Target, a DUF3291 domain-containing protein from Nocardiopsaceae: MQSLDQRQRVPAARSSSHHPRRARDHGPALRGGSPVLVEARTVRGDRRFLGAFAAALRERARSGPGHLGEVHFSDEGDHIHMVALWRSPVDLRSFVEEAHPDVLALRARSGAFPEVERVLWWSTAGAPVSREEAGERARRLREHGPGPRAFTLASPVPAPA

Starting minibinder, 63 residues: MEFTREELIELAEKLFRRYGNEDGKRYFIERFASVSPEDFLAMFSWYLGLPPERVEELFEELR

Here is the predicted structure of the unmutated complex.
Amino acid sequence: MQSLDQRQRVPAARSSSHHPRRARDHGPALRGGSPVLVEARTVRGDRRFLGAFAAALRERARSGPGHLGEVHFSDEGDHIHMVALWRSPVDLRSFVEEAHPDVLALRARSGAFPEVERVLWWSTAGAPVSREEAGERARRLREHGPGPRAFTLASPVPAPA
Amino acid sequence: MEFTREELIELAEKLFRRYGNEDGKRYFIERFASVSPEDFLAMFSWYLGLPPERVEELFEELR
């Protein structure tokens, strides 16, 4: 299952604008080689409220700085799988911080915190991201701990050169 | 759980400093320093995206 979706051109196309009158937003198609942070997460929680929680997180991410798009979303009732694209770990961290009230609200309604497992890795703009790759990265993180190919917000890896 | 409230706060602050996130440190500690140690760990685990056992392992390494 791979849907290469050009859902986000890198919004700030190259900023080399010594041409003051070239303020077009028709920049070239998404360029390969630009680093993109991939976030794959699985959230488990009370099926009565998890869907609304996920909807709140998706809405917050859409308006958040550095969110480049959502590649996959699956609601299985008592768990949700998602793959999203971010410009940087700093942007993702800000989103997670701003979402704490949503987590607390879910805890208050259901009596338990939702559980999350998140894996991060760098890819390139325009490269496909599959559910199979997300599973492999998550397994690598679980079996080997964080490293350059699969990491967490606790030890973020800088973007490749 | 093998950590006191004071230890959890201190170790979370170390991770925030390593992370370079002073604003997040103040935000998180201000809101969660008074909750139970178990709830503190759960919220921090959510923040990191790691199971609580993995967070405890990171804390042992930081001690």

At the site, the binder's third helix sets Trp46 among hydrophobic target residues, including Phe53, Leu57 and Val103, and Met43 against target His100 and Leu104. Nearby, the target offers charged Arg93, Glu97 and Arg107, a strand carrying Arg118, and a loop from Thr152 to Pro156.

Every structure and binding verdict here is computed, not measured. Substitutions are made in the current lead, initially the starting binder.

## Mutant 1

Problem: Does binding get worse or better with p.Tyr19Gln and p.Met43Arg?

Solution: Worse, the prediction says. In helix 1, Gln19 trades packing on target Pro156 for hydrogen bonds to that loop's backbone. Arg43 loses methionine's contacts with target Val103 and Leu104, a greasy patch that probably disfavors charge, though either substitution could be responsible.

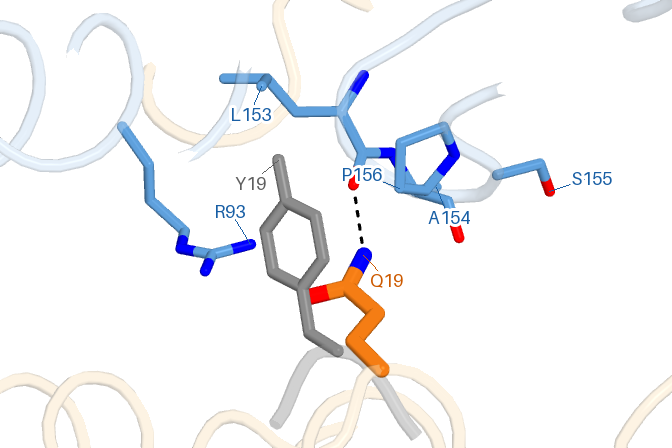
Substitution p.Tyr19Gln, old side chain gray and new orange, with target residues including Leu153, Ala154 and Pro156 in blue. In every panel, a dashed line is a polar contact in that particular model; only those that persist from model to model count as bonds in the text.

## Mutant 2

Problem: Do p.Tyr19Trp and p.Asn21Ile make the binder stick better?

Solution: No, predicted binding worsens. Trp19 meets target Ala154 instead of Pro156, while loop residue Ile21 touches target Arg93 as asparagine did. These contacts leave the decline unexplained.

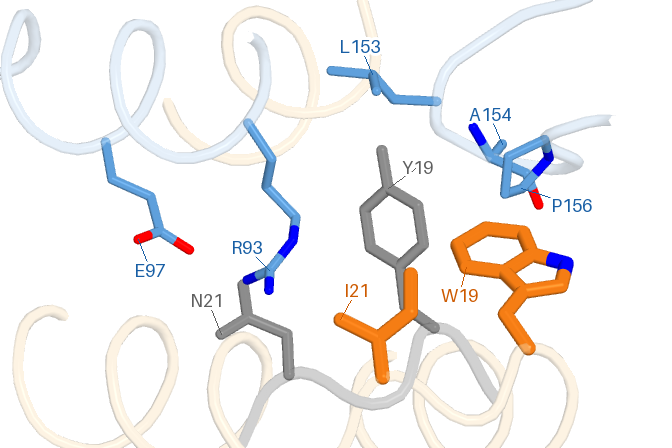
Substitutions p.Tyr19Trp and p.Asn21Ile, with target Arg93, Ala154 and Pro156.

## Mutant 3

Problem: Does p.Tyr27Arg push affinity up or down?

Solution: Up, as modelled, making this the current lead. In helix 2, tyrosine lay against target His100; arginine instead forms a salt bridge with target Glu97 and rests against Arg93. Binder Asp23 now pairs with that Arg93, and binder Phe16 and Asn21 reach target Ala154. These gains seem to outweigh both the neighboring positive charges and binder Asp39's lost bridge to target Arg107.

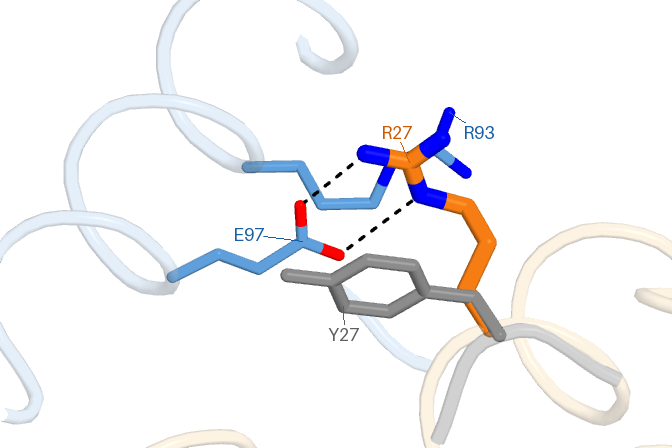
Substitution p.Tyr27Arg, the old binder overlaid on the new pose, with target Arg93 and Glu97.

## Mutant 4

Problem: Is the mutant with p.Arg31Glu and p.Tyr47Phe a poorer binder than the current lead?

Solution: No, it is predicted to be about equivalent, and the lead stays. Position 31 swaps a hydrogen bond to target Glu97's backbone for one to His100. Phe47 preserves tyrosine's contacts with target Arg93, Arg118, Leu153 and Ala154, suggesting that the hydroxyl is dispensable.

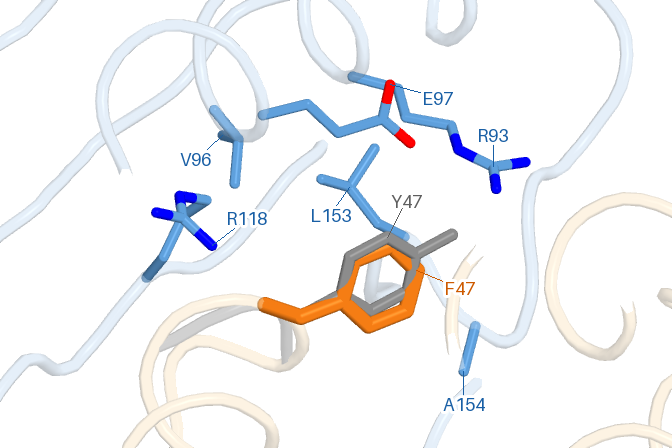
Substitution p.Tyr47Phe, with target Arg93, Arg118, Leu153 and Ala154.

## Mutant 5

Problem: True or false: with p.Tyr19Phe, the binder falls short of the current lead.

Solution: True, it is expected to bind less well. Both rings touch target Pro146, Ala154 and Ser155, although binder Tyr47 now loses Ala154. This hydroxyl appears to matter, but no hydrogen bond shows why.

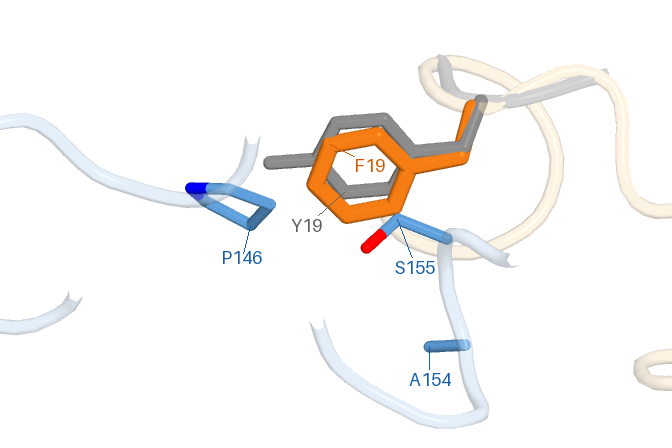
Substitution p.Tyr19Phe, with target Pro146, Ala154 and Ser155.

## Mutant 6

Problem: Is binding worse or better with p.Arg27Tyr and p.Phe32Ile?

Solution: Worse, by computation. Tyr27 touches target Glu97 but cannot form arginine's salt bridge, and the smaller Ile32 loses phenylalanine's hold on target His100. Either loss could loosen helix 2.

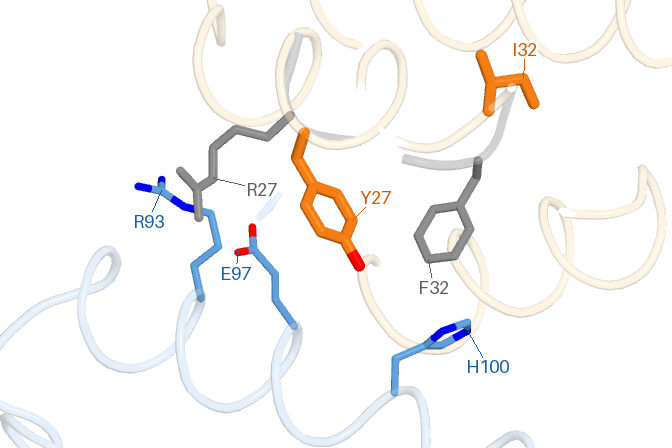
Substitutions p.Arg27Tyr and p.Phe32Ile, with target Arg93, Glu97 and His100.

## Mutant 7

Problem: Would p.Asn21Trp and p.Glu38Tyr tighten the binder's grip?

Solution: No, modelled binding weakens. Trp21 spreads across target Pro89, Arg93, Leu153 and Pro156 but forfeits asparagine's hydrogen bonds to the Leu153 and Ala154 backbone. In helix 3, position 38 exchanges a salt bridge with target Arg107 for contact with Phe113. Added bulk apparently fails to replace these polar pairings.

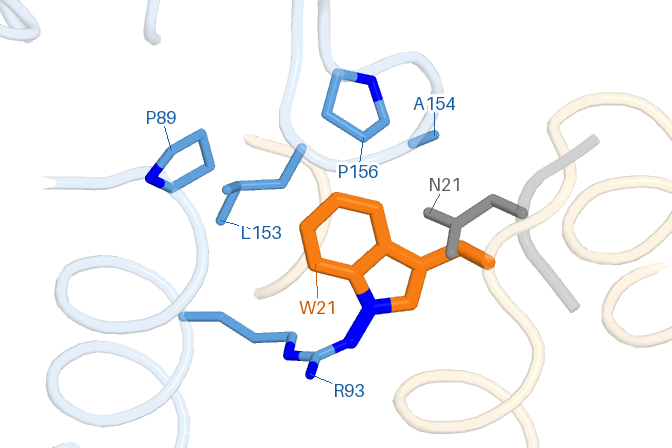
Substitution p.Asn21Trp, with target Pro89, Arg93, Leu153 and Pro156.

## Mutant 8

Problem: Which way does p.Asp23Asn move affinity?

Solution: Down, in the prediction. Asp23, in helix 2, bridges to target Arg93, whereas asparagine finds no lasting partner. Since the two are similar in size, the negative charge is probably what counts.

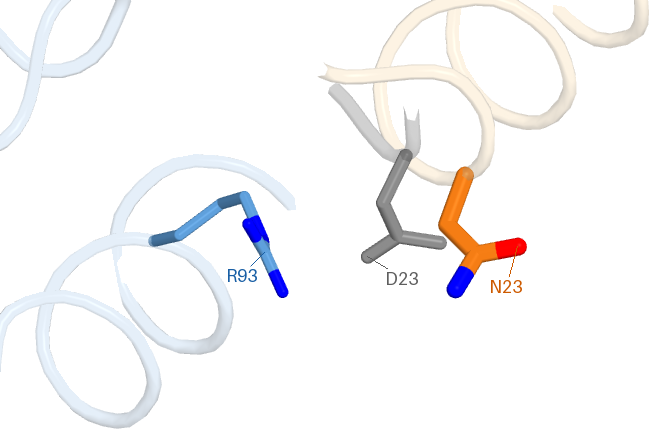
Substitution p.Asp23Asn, with target Arg93.

## Mutant 9

Problem: Do p.Asp23Phe and p.Leu50Gly give a poorer binder?

Solution: Yes, a far poorer one, as computed. Phe23 touches target Arg93 without pairing with its charge. Gly50 retains leucine's backbone hydrogen bond to target Val116, but binder Pro51 leaves target Glu117. A floppier loop may compound the missing salt bridge.

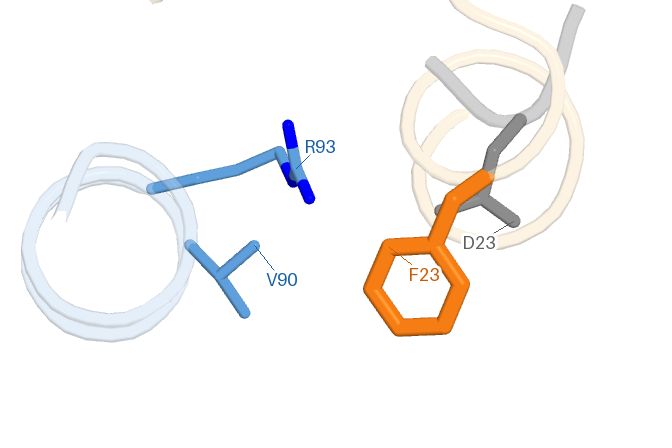
Substitution p.Asp23Phe, with target Val90 and Arg93.

## Mutant 10

Problem: True or false: p.Phe16Leu with p.Phe32Leu weakens binding.

Solution: True, predicted binding is much weaker. Leu16 still touches target Ala154, but Leu32 loses target His100, and the salt bridges from binder Asp23 and Glu38 disappear. Like isoleucine earlier, leucine may be a poor stand-in for the ring at 32, though neither is tested alone.

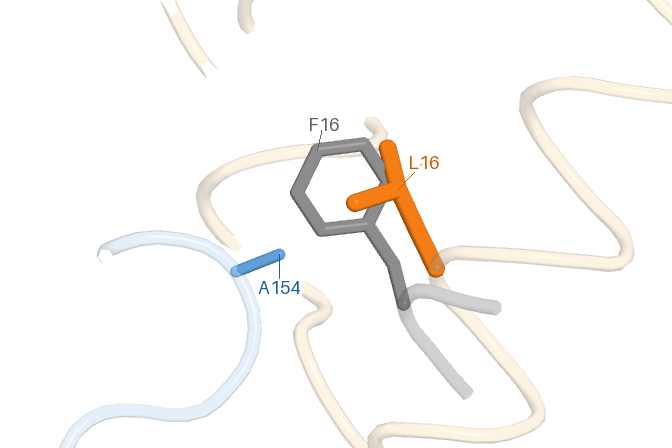
Substitution p.Phe16Leu, with target Ala154.

## Mutant 11

Problem: Will binding be worse or better with p.Tyr19Leu and p.Arg31Phe?

Solution: Worse, as modelled. Leu19 keeps target Ala154 but trades Pro146 and Ser155 for Pro156. Phe31 lies against target His100 and Leu104, giving up arginine's bond to the Glu97 backbone. Binder Asn21 also loses its hydrogen bonds to the target loop, which may outweigh the new packing.

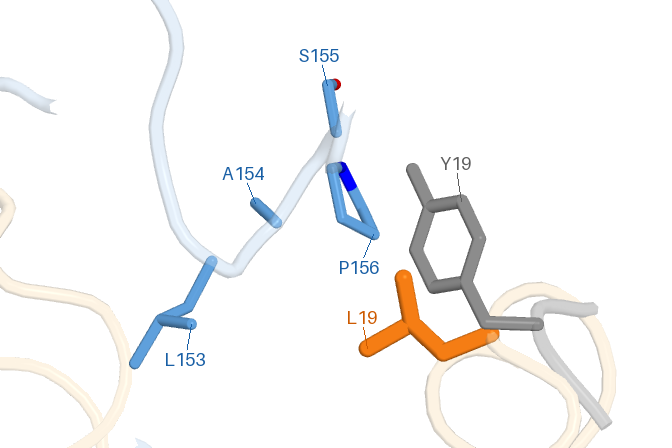
Substitution p.Tyr19Leu, the old binder overlaid on the new pose, with target Ala154, Ser155 and Pro156.

## Mutant 12

Problem: Do p.Tyr47Val and p.Gly49Glu help the binder stick?

Solution: No, predicted binding is far worse. In the lead, both positions make backbone hydrogen bonds with target Arg118. The mutant cannot be placed reliably, so its contacts are unknown. Plausibly, valine cannot fill the ring's space, and glutamate resists a turn that glycine allows.

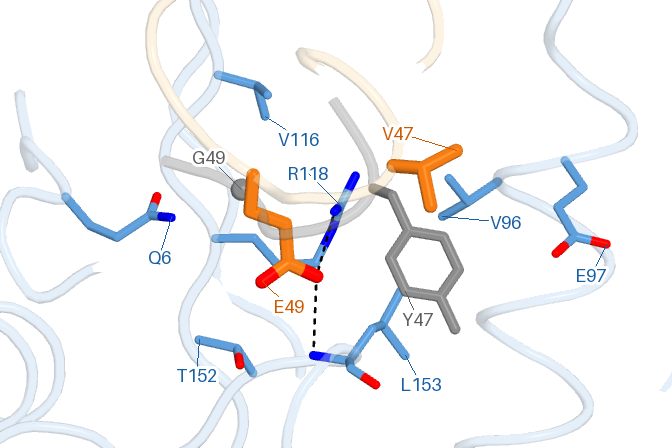
Substitutions p.Tyr47Val and p.Gly49Glu, with target residues including Val116, Arg118 and Leu153.

## Mutant 13

Problem: Does p.Asn21Met send affinity up or down?

Solution: Sharply down, by computation. Methionine touches target Leu153 and Ala154 but lacks the amide that bonded to their backbone, and binder Asp23 loses its salt bridge. Asparagine's hydrogen bonds likely position this whole region.

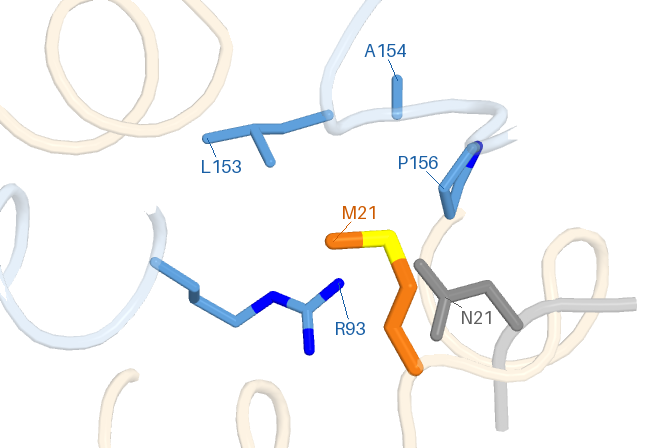
Substitution p.Asn21Met, with target Arg93, Leu153 and Ala154.

## Mutant 14

Problem: Is the binder poorer with p.Asp23Glu and p.Leu50Tyr?

Solution: No, it is predicted to be better, and becomes the current lead. Glu23 only grazes target Arg93, where aspartate formed a bridge. Tyr50 gives up the backbone bond to target Val116 to lie against Leu141 and Thr152, while binder Arg54 gains a hydrogen bond to that leucine's backbone. The ring's reach plausibly drives the gain, but neither substitution is isolated.

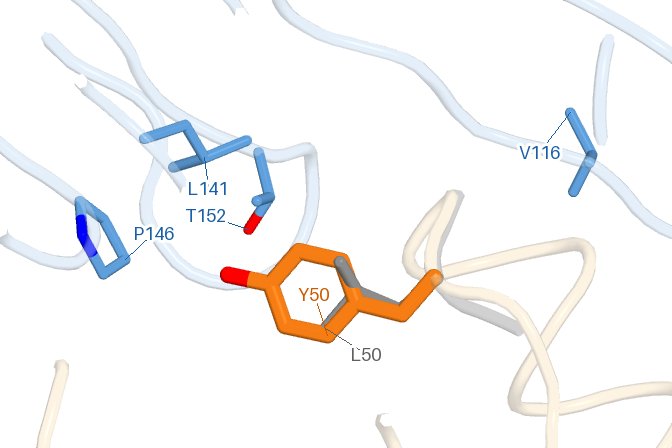
Substitution p.Leu50Tyr, with target Val116, Leu141 and Thr152.

## Mutant 15

Problem: True or false: with p.Arg27Tyr and p.Tyr50Leu, binding falls below the current lead's.

Solution: True, far below in the prediction. Tyr27 loses the salt bridge to target Glu97, and Leu50 abandons target Leu141 and Thr152 for the Val116 backbone. Binder Glu23 now bridges to target Arg93, which seemingly cannot compensate.

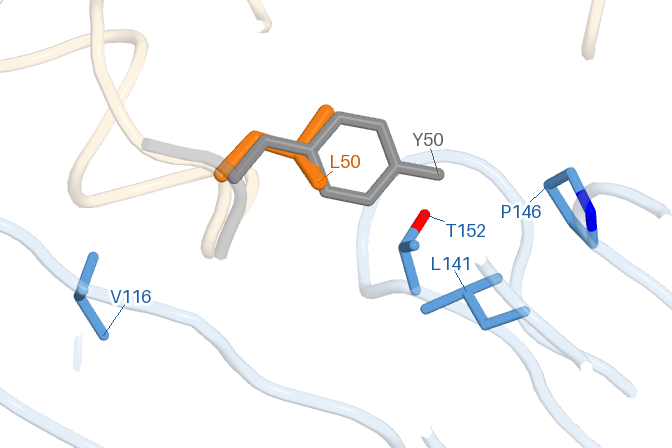
Substitution p.Tyr50Leu, with target Val116, Leu141 and Thr152.

## Mutant 16

Problem: Does binding get worse or better with p.Leu48Val?

Solution: Most likely neither, as modelled, so the lead stays. At the end of helix 3, leucine only brushes target Arg118, Thr152 and Ala154, while valine settles against Thr152. This side chain appears to contribute little.

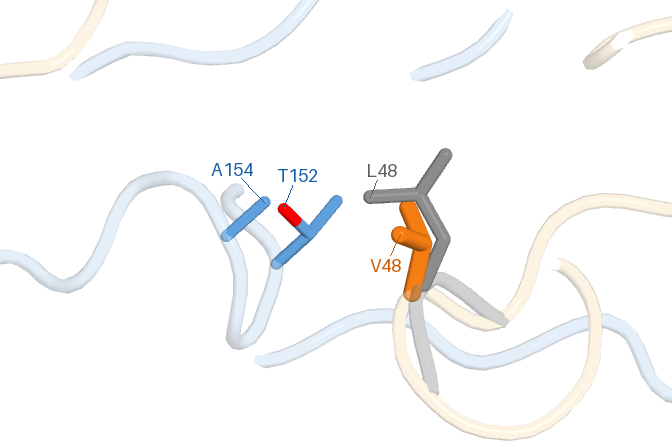
Substitution p.Leu48Val, with target Thr152 and Ala154.

## Mutant 17

Problem: Do p.Asn21Asp and p.Arg27Phe improve binding?

Solution: No, expected binding is much worse. Asp21 leaves the target loop's backbone to pair with target Arg93, landing near negatively charged Glu97. Phe27 touches target Glu97 and His100 but offers no positive charge, so repulsion may replace attraction at Glu97.

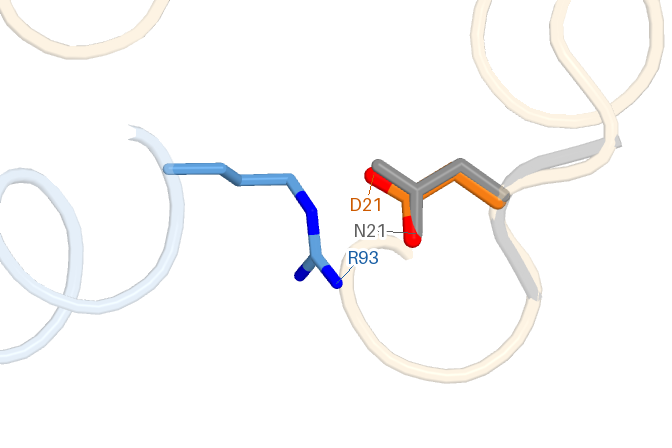
Substitution p.Asn21Asp, the old binder overlaid on the new pose, with target Arg93.

## What the target wants

The best design carries p.Asp23Glu, p.Tyr27Arg and p.Leu50Tyr. It is predicted to bind far better than the start, with a confidently modelled interface.

Final sequence: MEFTREELIELAEKLFRRYGNEEGKRRFIERFASVSPEDFLAMFSWYLGYPPERVEELFEELR

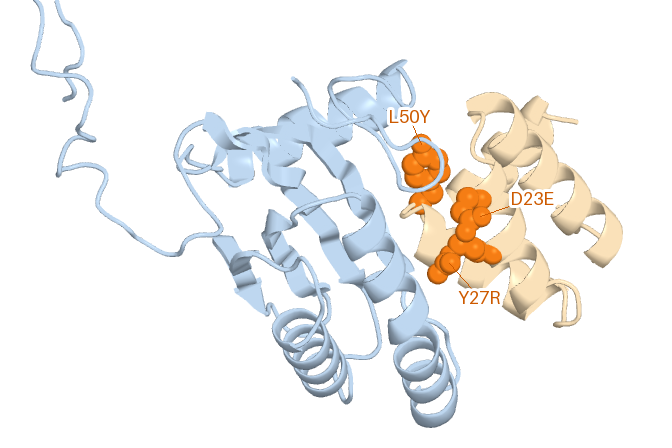
The final complex, target pale blue and binder pale orange, with side chains that differ from the start as orange spheres.

The predictions favor a hydrophobic center with precise polar partners around it. Binder Met43 and Trp46 cover the patch around target Val103, though Trp46 is never varied. Single substitutions support binder Arg27 opposite target Glu97, Asn21 bonding to the backbone of target Leu153 and Ala154, and Tyr19 beside that loop. Binder position 23 seems to prefer an acid, even though Glu23 holds no salt bridge in the final design.

Paired substitutions suggest, less firmly, aromatic rings at binder positions 32, 47 and 50, and glycine at 49. Position 48 accepts leucine or valine. The predictions discourage trading hydrogen bonds or salt bridges for greasy bulk at binder positions 21, 23 and 27 and, more tentatively, shrinking the interface rings or putting a charge at 43.